# Fitting a nanobody to human ribonuclease P subunit p20

How does a binder grip a surface where oily side chains sit among charges and amides? This largely helical site on human ribonuclease P protein subunit p20 poses that problem: covering nonpolar groups is favorable, but polar groups that lose their water need new partners.

Target sequence: MAENREPRGAVEAELDPVEYTLRKRLPSRLPRRPNDIYVNMKTDFKAQLARCQKLLDGGARGQNACSEIYIHGLGLAINRAINIALQLQAGSFGSLQVAANTSTVELVDELEPETDTREPLTRIRNNSAIHIRVFRVTPK

Starting nanobody (VHH): EVQLVESGGGLVQPGGSLTLSCAASGFDDDLLSMAWYRQAPGKKRELVAGVTFGGGAVYMDSVKGRFTISRDNAKNSVYLQMNSLRAEDTAVYYCAAPPINVVPPAGWYWGQGTLVTVSS

Computed backbone of the complex, before any changes:
């Protein structure tokens, strides 16, 4: 009789996709504030840029404008995050500054076996990330 | 083809007013930030005022309270209302826009300029 086991630790080796179904999870420790924008490659670039600009500008007379936003890019989205931040800065005419930090983020995947004879697996993989603070300054 | 066309420059006495206009054409959307720069003889070109595509405005200190930038997104036009003009405001005024679809510091778009002369 096969025993049920707790999911094991990280597996970076090649997995047979016929034997497992991937359930991808984002790390729960990433910031989720209203001024945190997670850039992805599926959403239109101009739409993401417009969302960032709207947060910084606020309403018609600057009502509810954010003094800062954080643009996060993971993996393939890093270059897009940089491009958005740089375009916001260029179009701000000296009223916005950027500060970027990098990190390594652990992504946790849960792999569900296709057969009852296998245990679920937990796969941990590292991904590069950039975190860009875009914030208002007084132009000199 | 992207074009910026300025108008409204002229001769005015100190304390007077002028309104500058800049019409943009050849842009596909409303995500364009636009600004006025000026260049006096023998001086470097300097920012006067800018407006983001979201409507946020920026002014250089020497024009705050005297100049007002505004935009009409439906016409892709930007306006600079200049009040309480001083002799030091004499310059060629340029409309400018950064390209939205190119990573900065790629080339900016510039108009041909309009002369503002403030003289007694």

Every structure and every shift in binding here is computed, and none is confirmed by measurement. Numbering runs sequentially along each chain, without an antibody scheme. Each round changes the reference, meaning the best design so far, within its binding loops CDR1, CDR2 and CDR3.

## The helical face and the Phe93 loop of the target

Round 1. Binder Leu31 rests on target Lys46, Ser33 on target Gly91 and Phe93, and Phe53 on target Leu49, Ala50 and Gln53. Do L31F, S33A and F53I weaken or strengthen binding?

Result: They weaken predicted binding. Phe31 finds no stable partner, Ala33 keeps its contacts, and Ile53 meets target Gln53 and Lys54. Binder Leu32 takes over the old ring's contacts, perhaps compensating only partly.

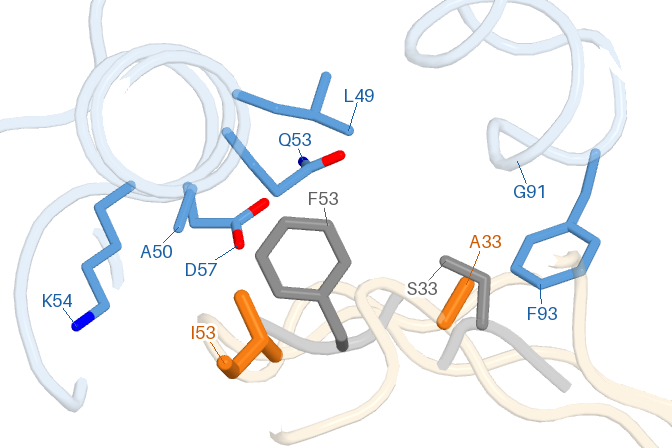
F53I and S33A near target Gln53 and Phe93, with old side chains gray, new ones orange and target residues blue. Here and below, any dashes link polar atoms that lie close in one sampled model; the text goes by what most predictions agree on, which may be fewer bonds.

Round 2. Binder Ala35 lies against target Phe93, and the Ile100 backbone hydrogen-bonds to target Gln87. Is binding impaired by A35W and I100Q?

Result: Yes, severely, in the prediction. No reliable binding arrangement emerges. Tryptophan may be too large for alanine's space, though neither change is tested alone.

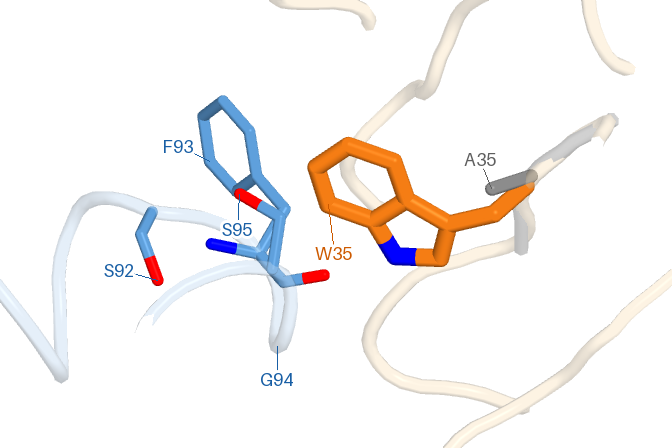
A35W near target Phe93, with the old binder overlaid on the new pose.

Round 3. Binder Asp30 has no stable contact, while Val103 touches target Asn83. How, do D30E and V103I change binding?

Result: They leave predicted binding about as is. Glu30 stays free, and Ile103 adds target Ile82 and Leu86 without evident benefit.

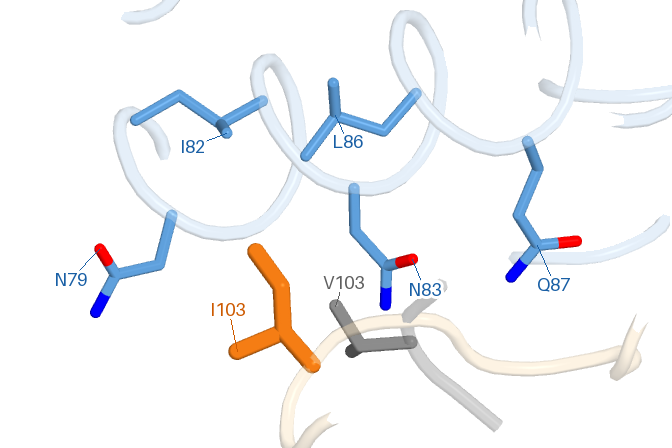
V103I beside target Ile82, Asn83 and Leu86.

Round 4. Binder Leu31 touches target Lys46, Val58 skims the target's Phe93 loop, and Asn101 has no stable partner. Do L31D, V58R and N101E weaken or strengthen binding?

Result: They greatly weaken predicted binding. The complex cannot be modelled confidently. Three new charges near the interface may be costly to strip of water.

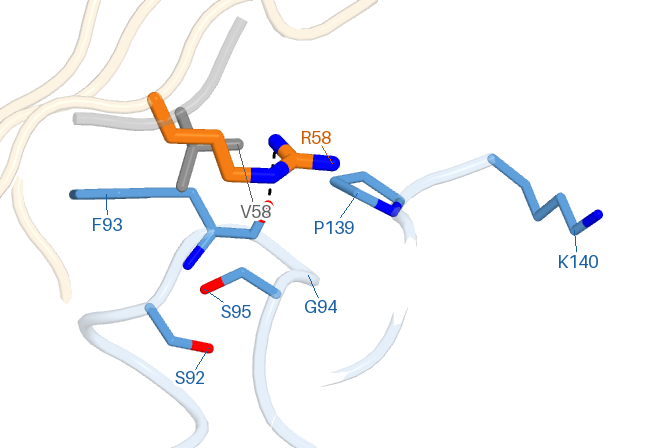
V58R near target Phe93, Pro139 and Lys140.

Round 5. Binder Leu31 meets target Lys46, Thr52 touches target Gln53 and hydrogen-bonds to Asp57, and Val102 grazes target Gln87. Is binding impaired by L31N, T52N and V102A?

Result: No, it is predicted to be roughly preserved. Asn31 disengages, while Ala102 touches target Leu86 and makes a backbone hydrogen bond to Asn83. Asn52 keeps both of threonine's contacts, suggesting that either small polar residue serves.

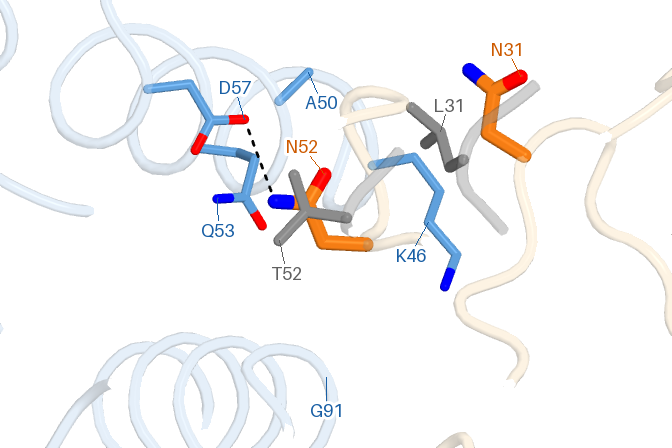
T52N and L31N with target Lys46, Gln53 and Asp57.

## CDR3 and the CDR2 rim

Round 6. Binder Gly55 grazes target Asp57, Val58 skims target Phe93, the Ile100 backbone bonds to target Gln87, and Pro104 is free. How do G55Y, V58M, I100Y and P104Y change binding?

Result: Modelled binding stays about level. Met58 settles on target Ser92 and Phe93, and Tyr100 on target Phe45 and Gln87, while the other tyrosines add little. Losing the backbone bond may offset these gains.

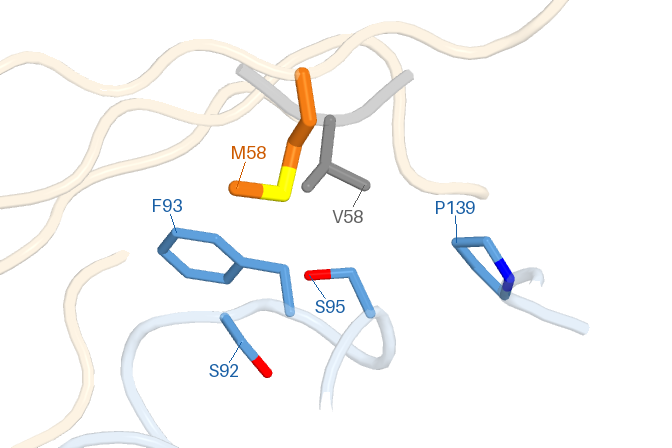
V58M beside target Ser92 and Phe93.

Round 7. Binder Asn101 lacks a stable contact, and Val102 only brushes target Gln87. Do N101I and V102D weaken or strengthen binding?

Result: They slightly strengthen predicted binding, and this design replaces the starting one as the reference. Ile101 lies against target Asn83, Leu86 and Gln87, with a backbone hydrogen bond to the last, while Asp102 grazes target Asn83. The pair may seat CDR3 better on this helix.

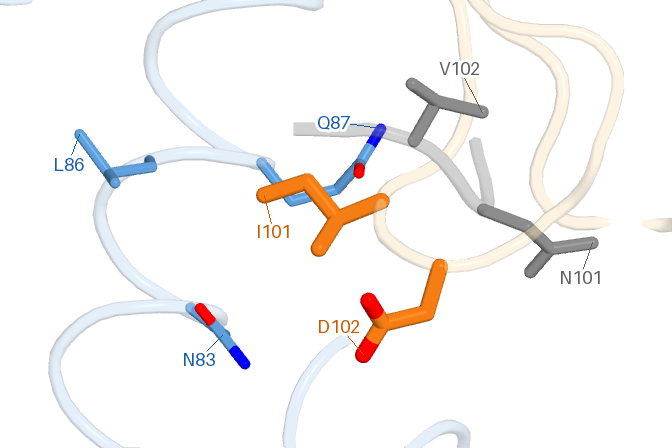
N101I and V102D near target Asn83, Leu86 and Gln87, with the old binder overlaid on the new pose.

Round 8. Binder Val51 brushes target Phe93, the Gly56 backbone bonds to target Asp57, and Ile101 covers target Asn83, Leu86 and Gln87. Is binding impaired by V51I, G56I and I101T?

Result: No, computed binding holds about steady. The binder shifts, Ile51 stays marginal, and Ile56 trades the hydrogen bond for packing. Thr101 keeps only the backbone bond to target Gln87, so isoleucine's packing may be dispensable.

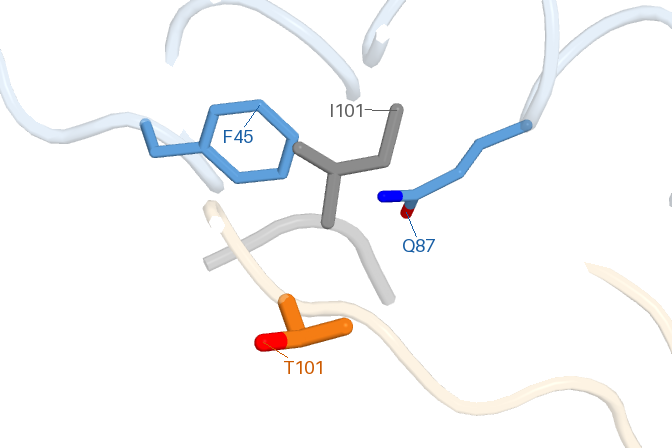
I101T with target Phe45 and Gln87, with the old binder overlaid on the new pose.

Round 9. Binder Met34, Gly55 and Ile100 lightly touch target Phe93, Asp57 and Gln87, respectively. How do M34L, G55Y and I100N change binding?

Result: They erode predicted binding. All three positions remain peripheral. Binder Leu31 loses target Leu49, but other contacts form, leaving the cause unclear.

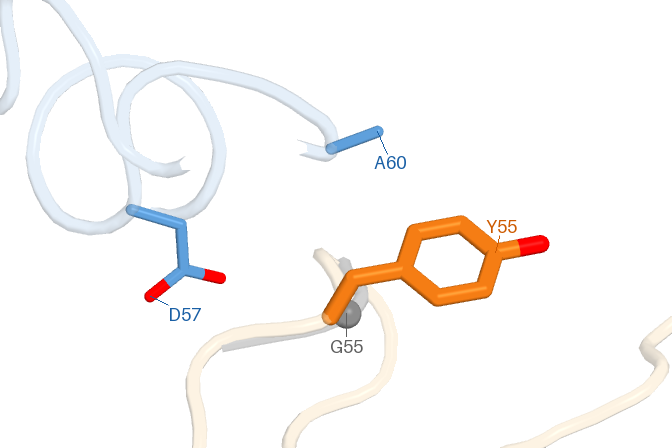
G55Y near target Asp57 and Ala60.

Round 10. Binder Val51, Gly55 and Ile100 just reach target Phe93, Asp57 and Gln87, respectively. Do V51F, G55H and I100H weaken or strengthen binding?

Result: They sharply weaken predicted binding. There is no trustworthy structure to inspect, but three new rings could crowd or reshape the loops.

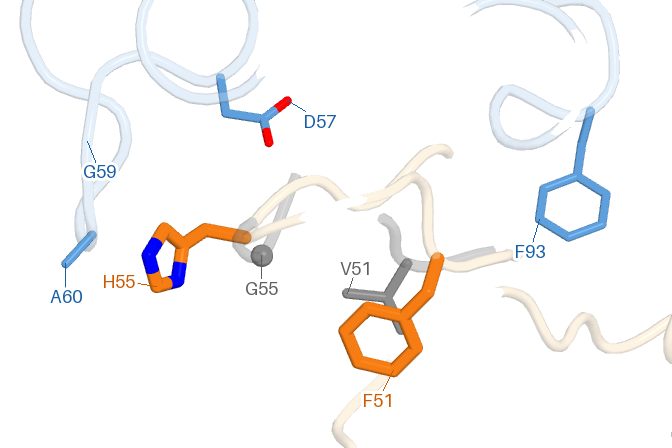
G55H and V51F near target Asp57 and Phe93.

## Across the three binder loops

Round 11. Binder Ser33 sits on target Gly91 and Phe93, Gly54 skims target Gln53 and Asp57, and Ile101 covers target Asn83, Leu86 and Gln87. Is binding impaired by S33D, G54T and I101Y?

Result: Yes, predicted binding is badly impaired. Asp33 and Tyr101 keep the old contacts, and Thr54 even adds a hydrogen bond to target Asp57. Contacts alone do not explain the loss, but burying the Asp33 charge against an aromatic ring might.

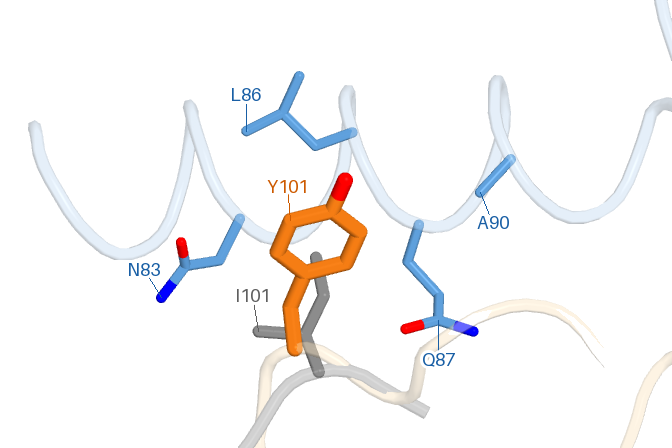
I101Y among target Asn83, Leu86, Gln87 and Ala90.

Round 12. Binder Leu31 touches target Lys46 and Leu49, Phe53 covers target Leu49, Ala50 and Gln53, and Ile101 lies along the target's Gln87 helix. How do L31F, F53I and I101T change binding?

Result: They leave expected binding much as it is. Phe31 disengages and Ile53 keeps only target Gln53. Binder Leu32 reaches target Leu49, and the Thr101 backbone bonds to target Asn83 and Gln87, possibly balancing the losses.

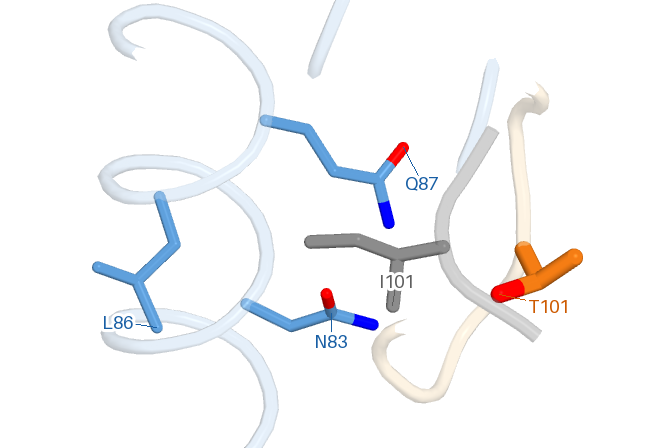
I101T beside target Asn83, Leu86 and Gln87.

Round 13. Binder Met34 grazes target Phe93, while Ala57, Val103 and Ala106 have no lasting contacts. Do M34I, A57T, V103G and A106L weaken or strengthen binding?

Result: They strengthen predicted binding, and all four enter the reference. Ile34 stays marginal and Thr57 and Leu106 stay free, but the Gly103 backbone bonds to target Gln87. Binder Ile100 gains target Lys46 and Leu49, and Asp102 gains target Phe45, as Ile101 sheds some packing. Glycine's flexibility may let CDR3 resettle, although its effect is not isolated.

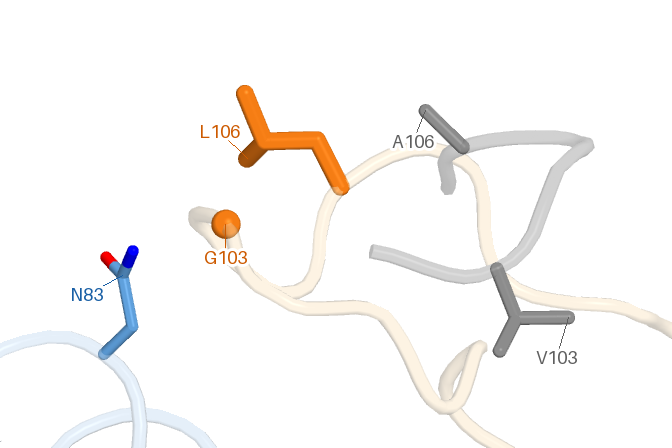
V103G and A106L with target Asn83, with the old binder overlaid on the new pose.

Round 14. Binder Ser33 touches target Gly91 and Phe93, Phe53 covers target Leu49, Ala50 and Gln53, and Gly103 bonds to target Gln87. Is binding impaired by S33A, F53I and G103R?

Result: Yes, modelled binding falls steeply. Ala33 keeps its partners, Ile53 retains only target Gln53, and Arg103 makes no stable contact. Arginine may disfavor a loop shape that glycine allows.

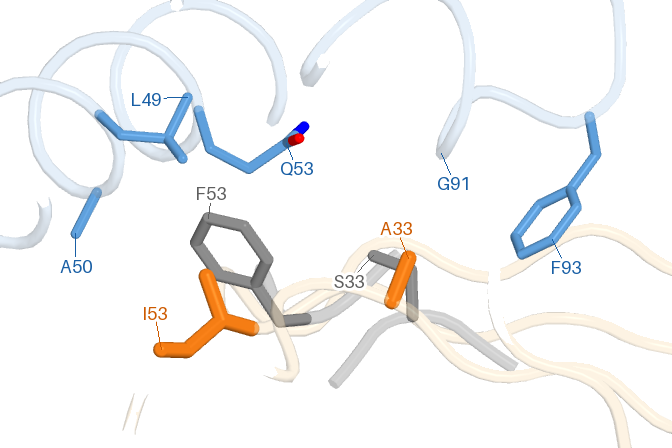
S33A and F53I with target Leu49, Gln53, Gly91 and Phe93.

Round 15. Binder Ile34 brushes target Phe93, and the Gly103 backbone holds target Gln87. How do I34M and G103R change binding?

Result: They greatly erode predicted binding. Met34 remains marginal, Arg103 loses the backbone bond, and binder Val58 and Pro98 leave target Phe93. G103R is shared with the previous round, making it the likelier cause.

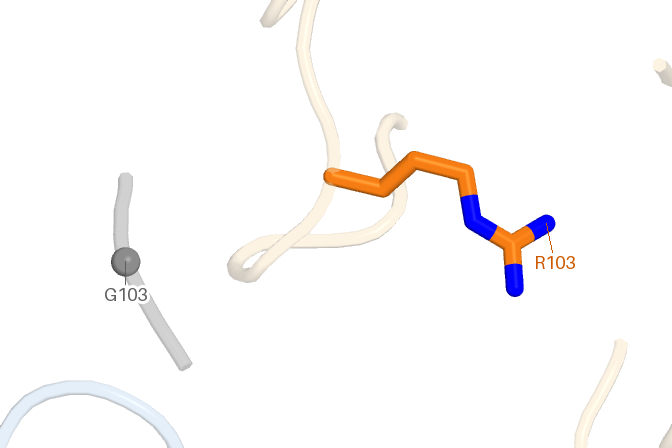
G103R, with the old binder overlaid on the new pose and no target residue near enough to draw.

Round 16. Binder Leu31 touches target Lys46, Phe53 covers target Leu49, Ala50 and Gln53, and Pro98 meets target Ala90 and Phe93. Do L31F, F53I and P98L weaken or strengthen binding?

Result: They strengthen predicted binding, and all three are kept. Phe31 is free, Ile53 holds target Gln53, and Leu98 holds target Ala90. Binder Asp30 forms a salt bridge with target Lys46 and Leu32 reaches target Leu49, though CDR3 loses some hydrogen bonds. Earlier designs containing L31F and F53I show no gain, so P98L or the remodelled CDR3 may make the difference.

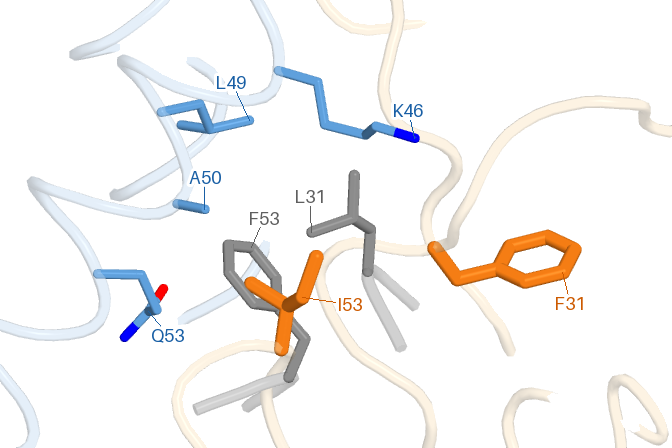
F53I and L31F with target Lys46, Leu49, Ala50 and Gln53.

## The whole interface

The round 16 design is the best overall and is predicted to bind far better than the start. It carries L31F, M34I, F53I, A57T, P98L, N101I, V102D, V103G and A106L.

Final sequence: EVQLVESGGGLVQPGGSLTLSCAASGFDDDFLSIAWYRQAPGKKRELVAGVTIGGGTVYMDSVKGRFTISRDNAKNSVYLQMNSLRAEDTAVYYCAALPIIDGPPLGWYWGQGTLVTVSS

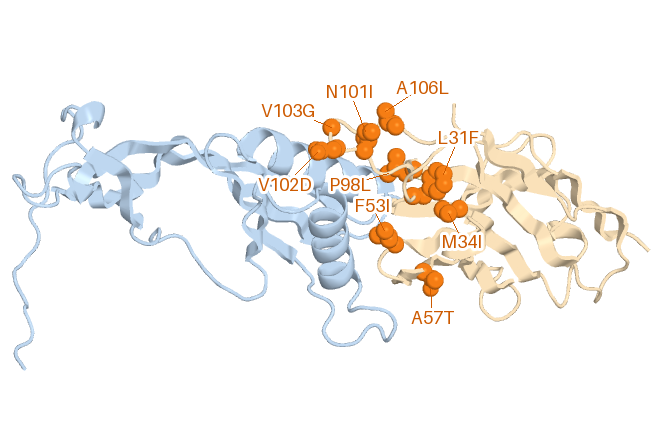
The final complex, with the target pale blue, the binder pale orange and side chains that differ from the start as orange spheres.

The predictions favor an uncharged cradle for target Phe93, built from the binder's small Ser33 and Ala35 and nonpolar Leu47, Val58 and Trp108. Aliphatic binder residues cover the helices: Leu32 and Ile100 at target Leu49, Ile53 at target Gln53, Leu98 at target Ala90, and Pro105 at target Leu86.

For the polar groups, they favor a small hydrogen-bonding side chain at binder position 52 facing target Asp57, and backbone bonds from binder position 101 and a flexible Gly103 to target Gln87. Binder Asp30 and Asp102 pair with target Lys46 and Arg80, respectively.

The changes to avoid appear to be bulk at binder position 35, charge at 33, arginine at 103, and several new charges at once. Each appears only alongside other changes, so these warnings remain inferences.